The binder covered a surface of the Mce-associated membrane protein from Actinomyces where helices lie beside strands and loops. This surface mixes aromatic and aliphatic side chains with charged lysines and glutamates. All structures and binding outcomes described here were computed, not measured.

Target sequence, possibly one domain of the protein: MDFVPQGLDTTQTQALQGYLAYDRATWEAYRDLDGDLSAVEASTTGTALENYRKSYREAQESGGREVGTSRVTVNSVEMQSDSEAAVDVCSDQSQIKQVTESGKDVTQPDWRHTHSFLVSVKLTDGAWKVASLEKKGTDIC

Starting design, a 75-residue minibinder: MTKEEELLEEFREAIARIDANPNDEDYMVSVILFHPSVRDVRPEGVNFTPEQEKELERLKEEIMEKIRAFKKRNQ

Predicted complex (target, then binder):
């Protein structure tokens, strides 16, 4: 993670930490593919979790995995209520590689992009979790 | 042709290539991992109908069965 906004209050900071936990957990699980989604389930809910489980199962069955580090720029954290935040992020995934079980790099050239998201983060069961993502564009950030 | 129809056709072409080269695991894996619909969110501007969603799932499962068959042949 390269950049976060200045001047966040306590609640905004907690929502941001929820997003960062989600980002770390989801990339680590894609990297490992060992079936352990406990960290993802602790940081994700709603349609974000439903979609992630589907994508994770497909990745796990193929035997391919993703390695490397995404870089995240957090542009803003806007509270929608006491229990919901909109987090505007740019995810730079241009350094992530897709590899087979044997370790062969099969990454397609046009996969190397930045992705702009508006992320809904909700206080759920005492934890700030990513509930949904809206993709705003590719290579616009 | 719409973006949705082009995407489905890409999967059909991928399956045809797999059928012509049934031991090319690297290609089969790259289609599953790289295809935008297997990420957390849909690519911008793609809005499948329910029928297209069902067809996409069928095509993806067809590729997964070819991967499973390859793995079984190489146990």
């Amino acid at each position: 993670m390269d950049f976060v906004p200045q001047g966040l209050d306590t609640t905004q900071t907690q929502a941001l930490q929820g997003y960062l936990a989600y980002d770390r957990a989801t990339w680590e699980a894609y990297r490992d593919l060992d079936g352990d989604l406990s960290a993802v389930e602790a940081s994700t809910t709603g349609t974000a979790l439903e979609n992630y489980r589907k994508s994770y199962r497909e990745a796990q069955e193929s035997g391919g995995r993703e390695v490397g580090t995404s870089r995240v720029t957090v542009n803003s954290v806007e509270m929608q209520s006491d229990s919901e935040a909109a987090v505007d992020v740019c995810s730079d995934q241009s350094q992530i590689k897709q590899v087979t079980e044997s370790g062969k790099d099969v990454t397609q050239p046009d996969w190397r992009h930045t992705h702009s998201f508006l992320v809904s983060v909700k206080l759920t069961d005492g934890a700030w979790k990513v509930a949904s993502l809206e993709k705003k564009g590719t290579d616009i950030c | 042709m719409t973006k949705e129809e082009e995407l489905l056709e890409e999967f059909r072409e991928a399956i045809a290539r797999i059928d012509a080269n049934p031991n090319d695991e690297d290609y089969m894996v790259s289609v599953i991992l790289f295809h935008p619909s297997v990420r957390d969110v849909r690519p911008e501007g793609v809005n499948f109908t329910p029928e297209q969603e069902k067809e996409l799932e069928r095509l993806k499962e067809e590729i997964m069965e070819k991967i499973r068959a390859f793995k079984k042949r190489n146990q």

Each trial made one or more swaps in the parent, meaning the best design so far, and was compared with it. Swaps always refer to binder residues.

## Trial 1: D40L/V41F

The binder's D40, in helix 3, hydrogen-bonded to target Y22 and Y30, while V41, in the following loop, lay against target F117, L133 and K135. With D40L/V41F, predicted binding was essentially unchanged, and the parent stayed. F41 kept the valine's partners, but L40, whose side chain cannot hydrogen-bond, only grazed target Y22, N51 and L133. The aspartate's bonds seemed dispensable, although the two swaps could have offset each other.

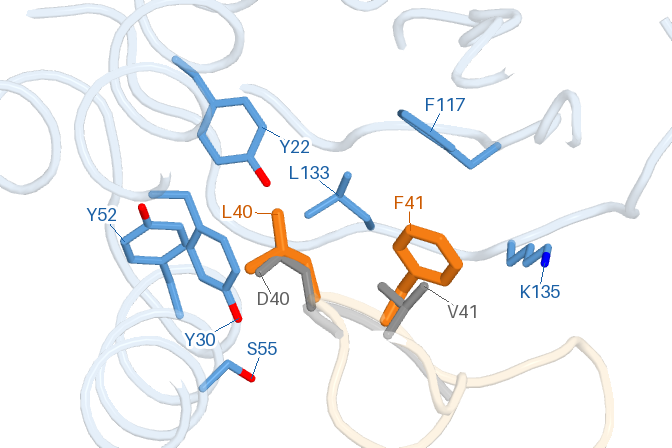
D40L/V41F near target Y22, Y30, F117, L133 and K135, with old side chains gray, new ones orange and target residues blue. Dashes in these pictures mark polar contacts in a single prediction; some don't hold up in repeat predictions, and the text doesn't count them.

## Trial 2: R39Y

R39Y replaced a helix 3 arginine that only brushed target Y30, S55, E66, Q93, Q98 and W111. The predicted effect was neutral, and the swap was dropped. Y39 found no lasting partner, suggesting that one loosely engaged side chain had replaced another.

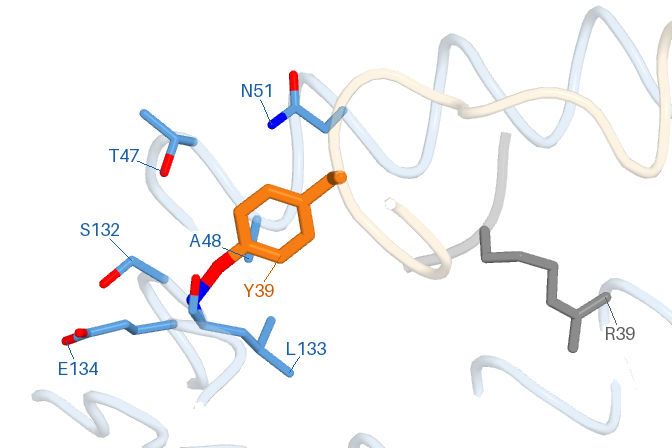
R39Y near target N51, L133 and E134, with the old binder laid onto the new pose.

## Trial 3: V41I

V41I slightly enlarged the loop valine that rested on target F117, L133 and K135. The modelled interaction stayed about as strong, so valine was kept. I41 held no steady contact, and binder S30 left target V106. However, the backbone of binder F34 bonded to target Y30 and binder H35 engaged target T26, which may have compensated.

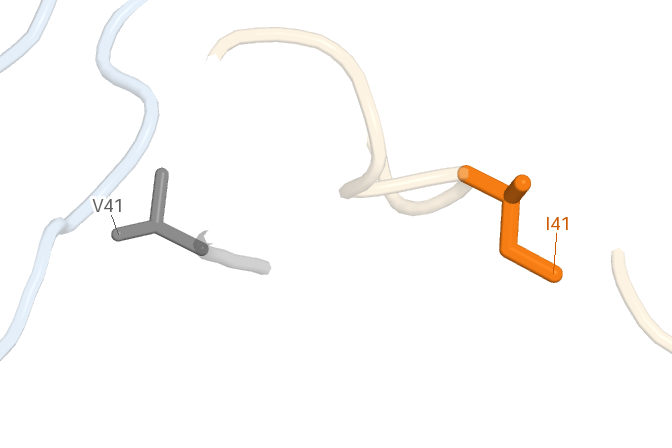
V41I, with the old binder laid onto the new pose and no target residue close enough to draw.

## Trial 4: R39L/K60G

This pair changed the loosely engaged R39 and the helix 4 residue K60, which formed a salt bridge with target E58. The variant was predicted to bind more weakly and was discarded. It had no reliable pose from which to read contacts. Glycine removes the charge and tends to destabilize helices, either of which could have mattered, but this trial alone could not separate the swaps.

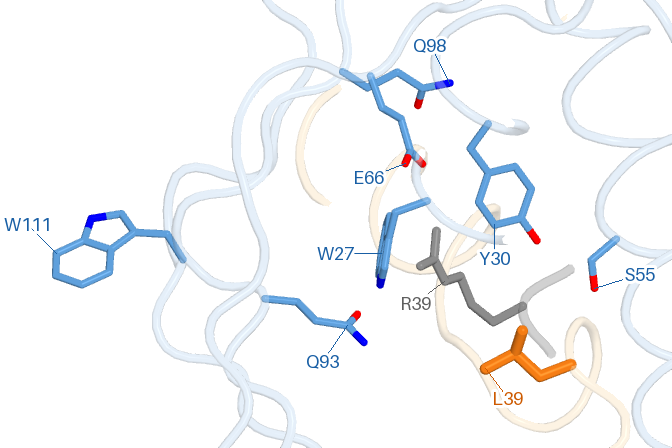
R39L among target W27, Y30, S55, E66, Q93, Q98 and W111.

## Trial 5: D40T

D40T put a small, uncharged hydroxyl side chain in place of the aspartate bonded to target Y22 and Y30. Predicted binding hardly moved, and the parent stood. T40 made only glancing contact with target N51 and S55. Elsewhere, binder E57 settled against target K54 and binder K71 bonded to the backbone of target S62, perhaps balancing the loss.

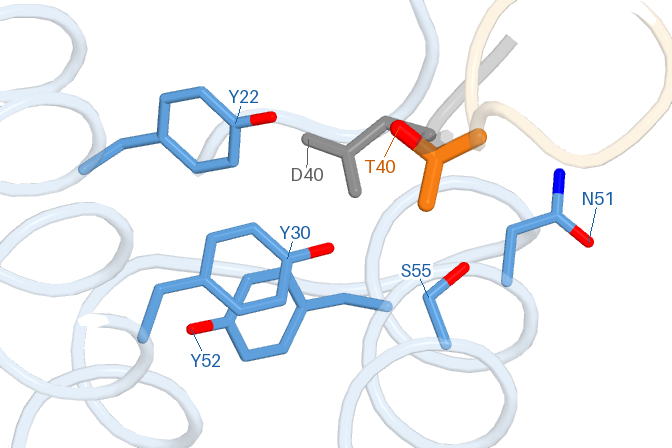
D40T beside target Y22, Y30, N51, Y52 and S55.

## Trial 6: R39F

R39F exchanged the arginine, with its light contacts around target Y30 and W111, for a nonpolar ring. The variant was predicted to bind much as the parent did and was not kept. The binder shifted on the target, and F39, like the tyrosine before it, found no stable seat.

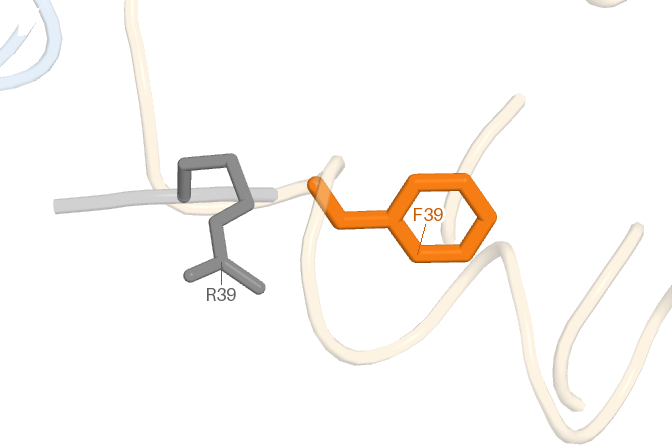
R39F, with the old binder laid onto the new pose and no target residue in range.

## Trial 7: R39L

R39L was now made alone, again removing the arginine's faint contacts. It had no clear predicted effect and was set aside. L39 had no persistent partner, and binder V41 lost touch with target K135. Since leucine was tolerated here, the predicted loss in trial 4 probably came from K60G or from the combination.

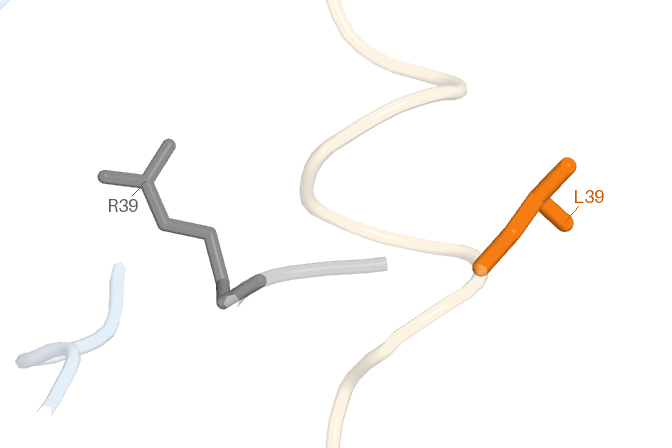
R39L, with the old binder laid onto the new pose and no target residue nearby.

## Trial 8: D26I

In helix 2, binder D26 lay against target K104 and V106 and formed a salt bridge with the lysine. D26I left the modelled interaction about level and was not adopted. I26 kept V106, but the pose moved, separating binder S30 from target V106 and binder L33 from target G64. Binder D24 took over the bridge to K104 and binder E25 bonded to target T100, so neighbouring acids apparently covered the loss.

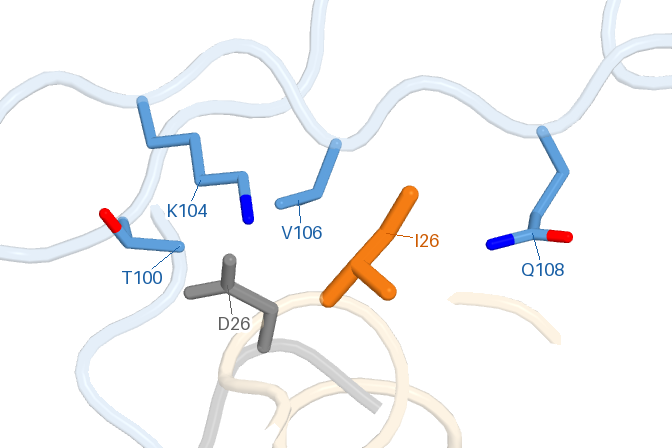
D26I beside target T100, K104, V106 and Q108.

## Trial 9: R42Y/E57K

The binder's loop residue R42 scarcely reached target K135. E57, in helix 4, formed a salt bridge with target K54 while sitting near the like-charged target E58. R42Y/E57K was predicted to impair binding and was rejected. No dependable pose emerged. Turning the attraction to K54 into repulsion is a plausible cause, though R42Y may have contributed.

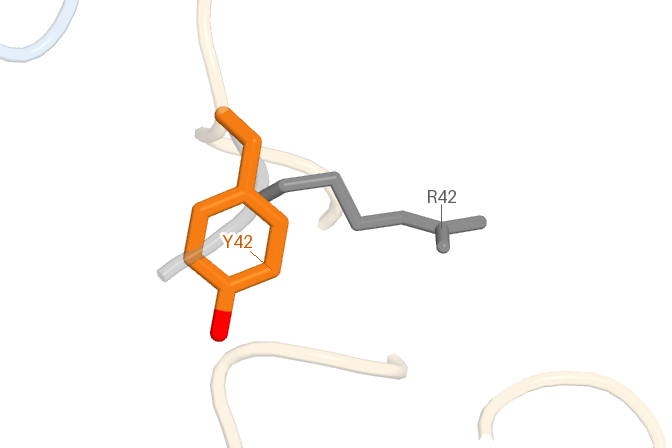
R42Y, with no target residue close enough to draw.

## Trial 10: K71S

K71S shortened a helix 4 lysine that bonded to the backbone of target E61 and paired with target E101. The predicted effect was negligible, and lysine stayed. S71 barely reached E61, while binder L33 gained target Y30 and E66, and binder H35 bonded to target T26. The lysine's links were probably replaceable, as exposed charge pairs often are.

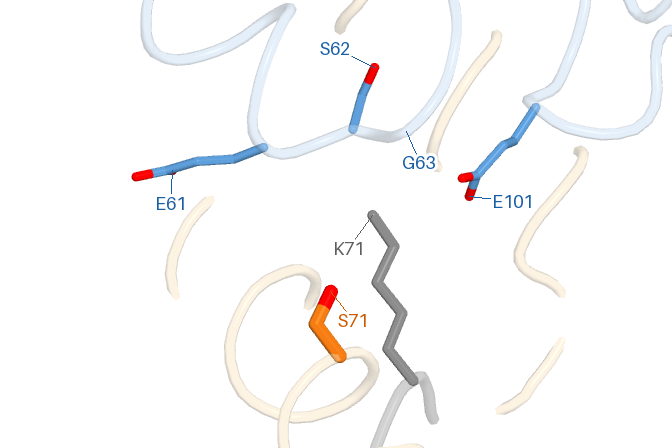
K71S near target E61, S62, G63 and E101.

## Trial 11: D26P

D26P placed proline where aspartate had contacted target K104 and V106. Binding was predicted to stay about the same, so the parent was retained. P26 made no lasting contact, and in a shifted pose binder S30 lost target V106 while binder L33 lost target G64 and Q98. New hydrogen bonds from binder E25 to target T100 and S102 may have made up the difference.

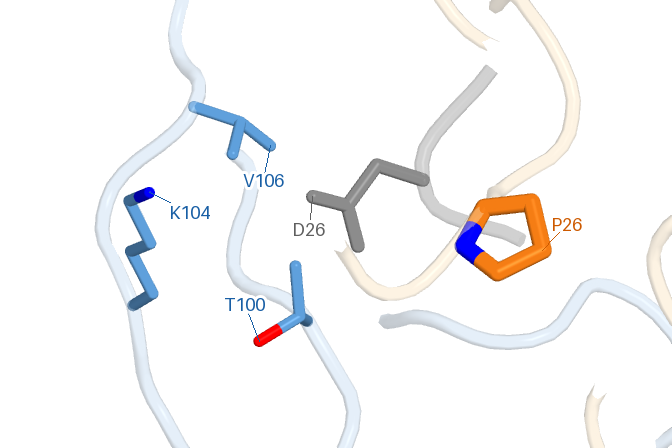
D26P near target T100, K104 and V106.

## Trial 12: D40N

D40N turned the acid bonded to target Y22 and Y30 into an amide of similar shape. The modelled interaction got neither stronger nor weaker, and the swap was not carried forward. N40 lay against target N51 and hydrogen-bonded to it and to target S55. One set of polar partners seemed to be worth about as much as the other.

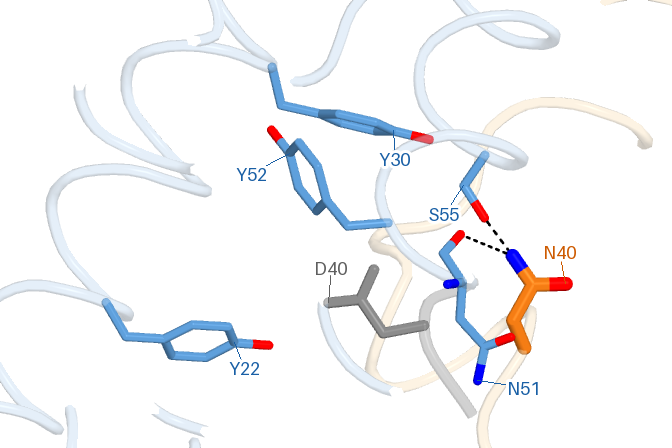
D40N among target Y22, Y30, N51, Y52 and S55.

## Trial 13: E57K/R68E

These swaps reversed two charges on helix 4, where binder E57 paired with target K54 and binder R68 with target E61. The predicted effect was negative, and both were dropped. The pose was too uncertain to interpret, but each new residue would face its own charge across the interface. E57K was shared with trial 9, making it a suspect, although it was never tested alone.

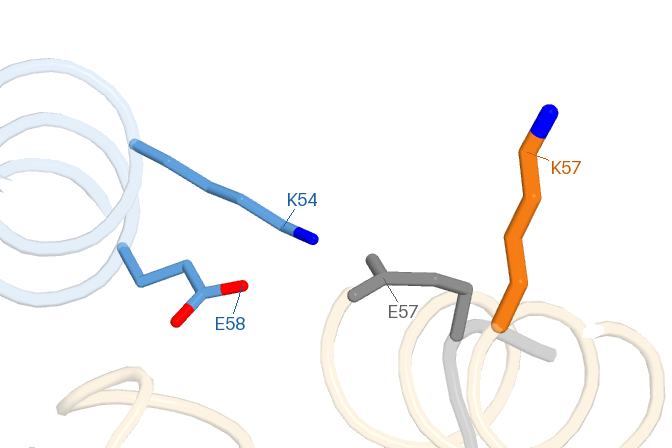
E57K near target K54 and E58, with the variant laid onto the earlier design's pose.

## Trial 14: L33I/D40N

Binder L33, in helix 2, nestled against target A59, G64 and Q98, and D40 bonded to target Y22 and Y30. L33I/D40N was predicted to bind about as tightly as the parent, which remained in place. I33 kept the leucine's partners, suggesting that either aliphatic shape fitted. N40 now rested on target Y52, binder K71 bonded to the backbone of target S62, and binder S30 lost target V106.

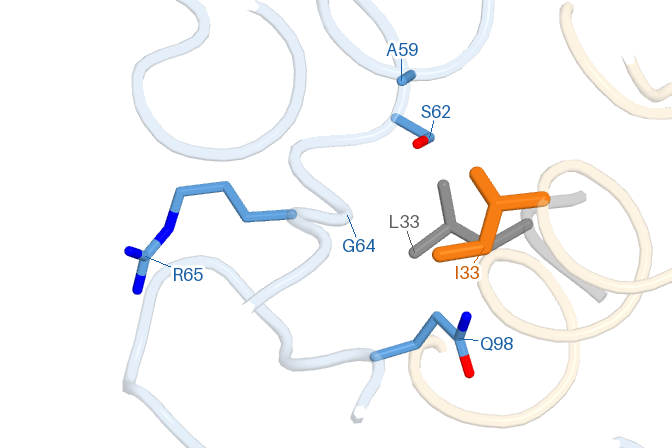
L33I beside target A59, S62, G64, R65 and Q98.

## Trial 15: V29K/R39Y

This trial altered V29, which lay against target S62 from helix 2, along with the lightly engaged R39. The modelled interaction got weaker, and the variant was abandoned. It gave no trustworthy pose. Because R39Y alone had been neutral, V29K was the likelier cause, perhaps because a long, charged side chain fitted poorly in the valine's place.

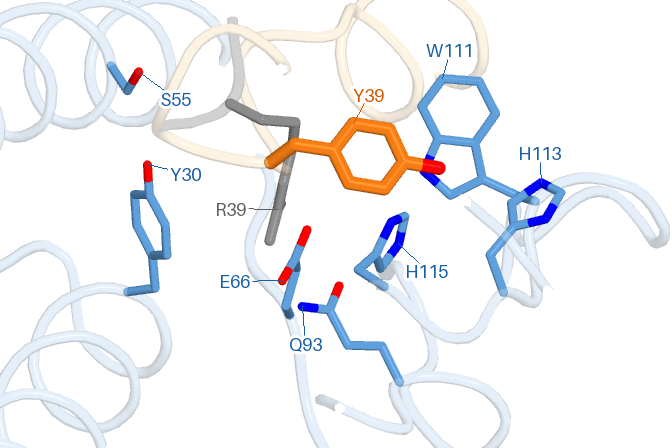
R39Y near target Y30, S55, E66, Q93, W111 and H115.

## Trial 16: K71R

K71R kept the positive charge of the lysine that contacted target E61 and E101. Predicted binding was much the same, and the parent was kept. R71 bonded instead to the backbone of target S62, while binder R39 settled against target W27 and Y30. Together with K71S, this suggested that little depended on the side chain at position 71.

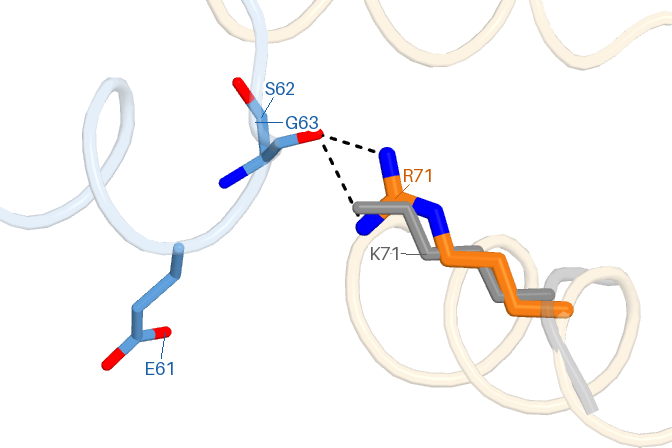
K71R near target E61, S62 and G63, with the old binder laid onto the new pose.

## Trial 17: E44L/K60R

The binder's loop residue E44 only skimmed target K135 through T138, and K60 formed a salt bridge with target E58. E44L/K60R was predicted to bind far more tightly and became the parent.

L44 lay against target E134 and made a backbone-to-backbone hydrogen bond with target K135. R60 kept the E58 bridge, bonded to target S55 and rested against target K54 despite their like charges. Binder V29 also gained target V106, and binder E57 was no longer close to E58. Leucine may have let the loop settle on the strand by removing an acid near E134, while arginine's broad guanidinium group can serve several partners at once. Neither swap was tested alone, so the credit could not be divided.

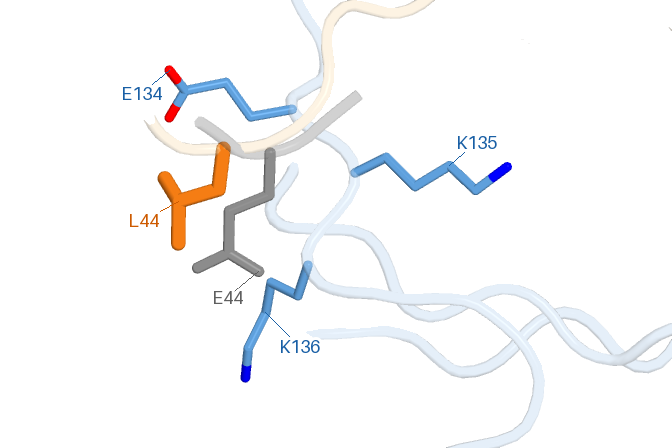
E44L beside target E134, K135 and K136, with the old binder laid onto the new pose.

## Trial 18: I32L/F34E

In the new parent, binder I32 in helix 2 lay against target E58, and F34 in the next loop against target Q98 and W111. I32L/F34E was predicted to impair binding and was not kept. L32 only grazed target E58 and S62, and E34 lost W111 and hardly reached Q98. Added contacts from binder R68 and K71 to target E61 and S62 did not make up for this. Replacing an aromatic ring beside tryptophan with an acid was probably costly, but the looser fit of L32 may also have mattered.

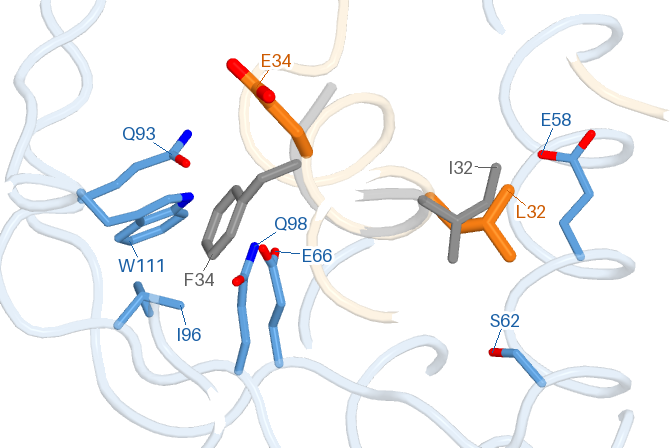
I32L/F34E near target E58, S62, Q98 and W111.

## Trial 19: I67F

I67F put an aromatic ring on helix 4, where isoleucine had rested against target S62. The swap was predicted to improve binding greatly and was carried forward. F67 still lay against S62. Binder H35 gained a bond to the backbone of target T26 and binder R68 settled onto target E61, while binder V29 lost target V106 and binder K71 lost its bond to the E61 backbone. The larger ring may have seated the helix better, but these modest changes did not explain the size of the gain.

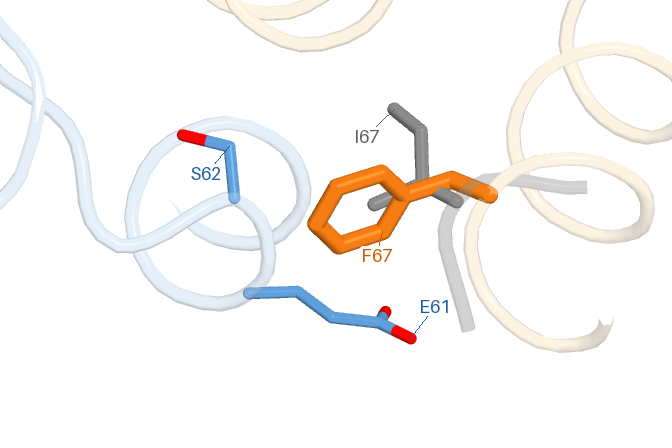
I67F beside target E61 and S62.

## What the target wants from a binder

The best design carried E44L/K60R/I67F. It was predicted to bind far more tightly than the start, with a confidently modelled interface.

Final sequence: MTKEEELLEEFREAIARIDANPNDEDYMVSVILFHPSVRDVRPLGVNFTPEQEKELERLREEIMEKFRAFKKRNQ

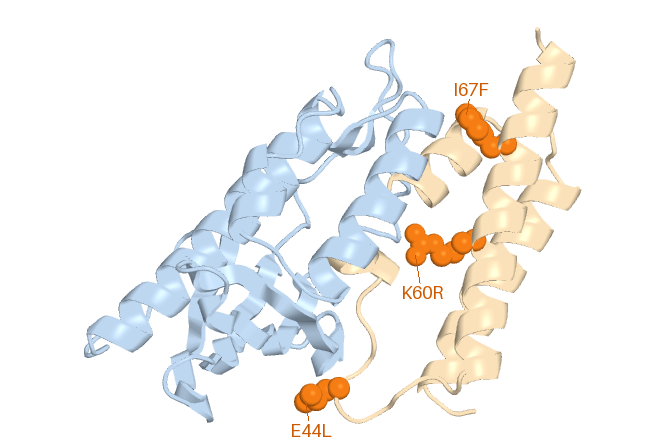
The whole final complex, with the target pale blue, the binder pale orange and the changed side chains as orange spheres.

Along the target helix running from K54 to S62, the predictions favored complementary charges beside nonpolar packing. Binder E57 faced K54, R60 reached S55 and E58, and R68 paired with E61, while M64 covered E58 and E61, and F67 covered S62. Phenylalanine at 67 was the only swap with an isolated predicted gain. Arginine at 60 was favored together with leucine at 44, which joined binder V41 and R42 along the target strand around E134 and K135.

Between these regions, the favored design kept aliphatic I32 and L33 against target E58, A59, G64 and Q98, and aromatic Y27 and F34 against target W111. Binder H35 and P36 met target Y30 and its surroundings, though neither they nor Y27 were varied. Binder positions 26, 39, 40, 41 and 71 accepted other side chains without a predicted gain.

The predictions argued against reversing the charges at 57 and 68, glycine at 60, lysine at 29, and an acid at 34 combined with leucine at 32. Each of these warnings came from paired swaps, so none was established for a single position.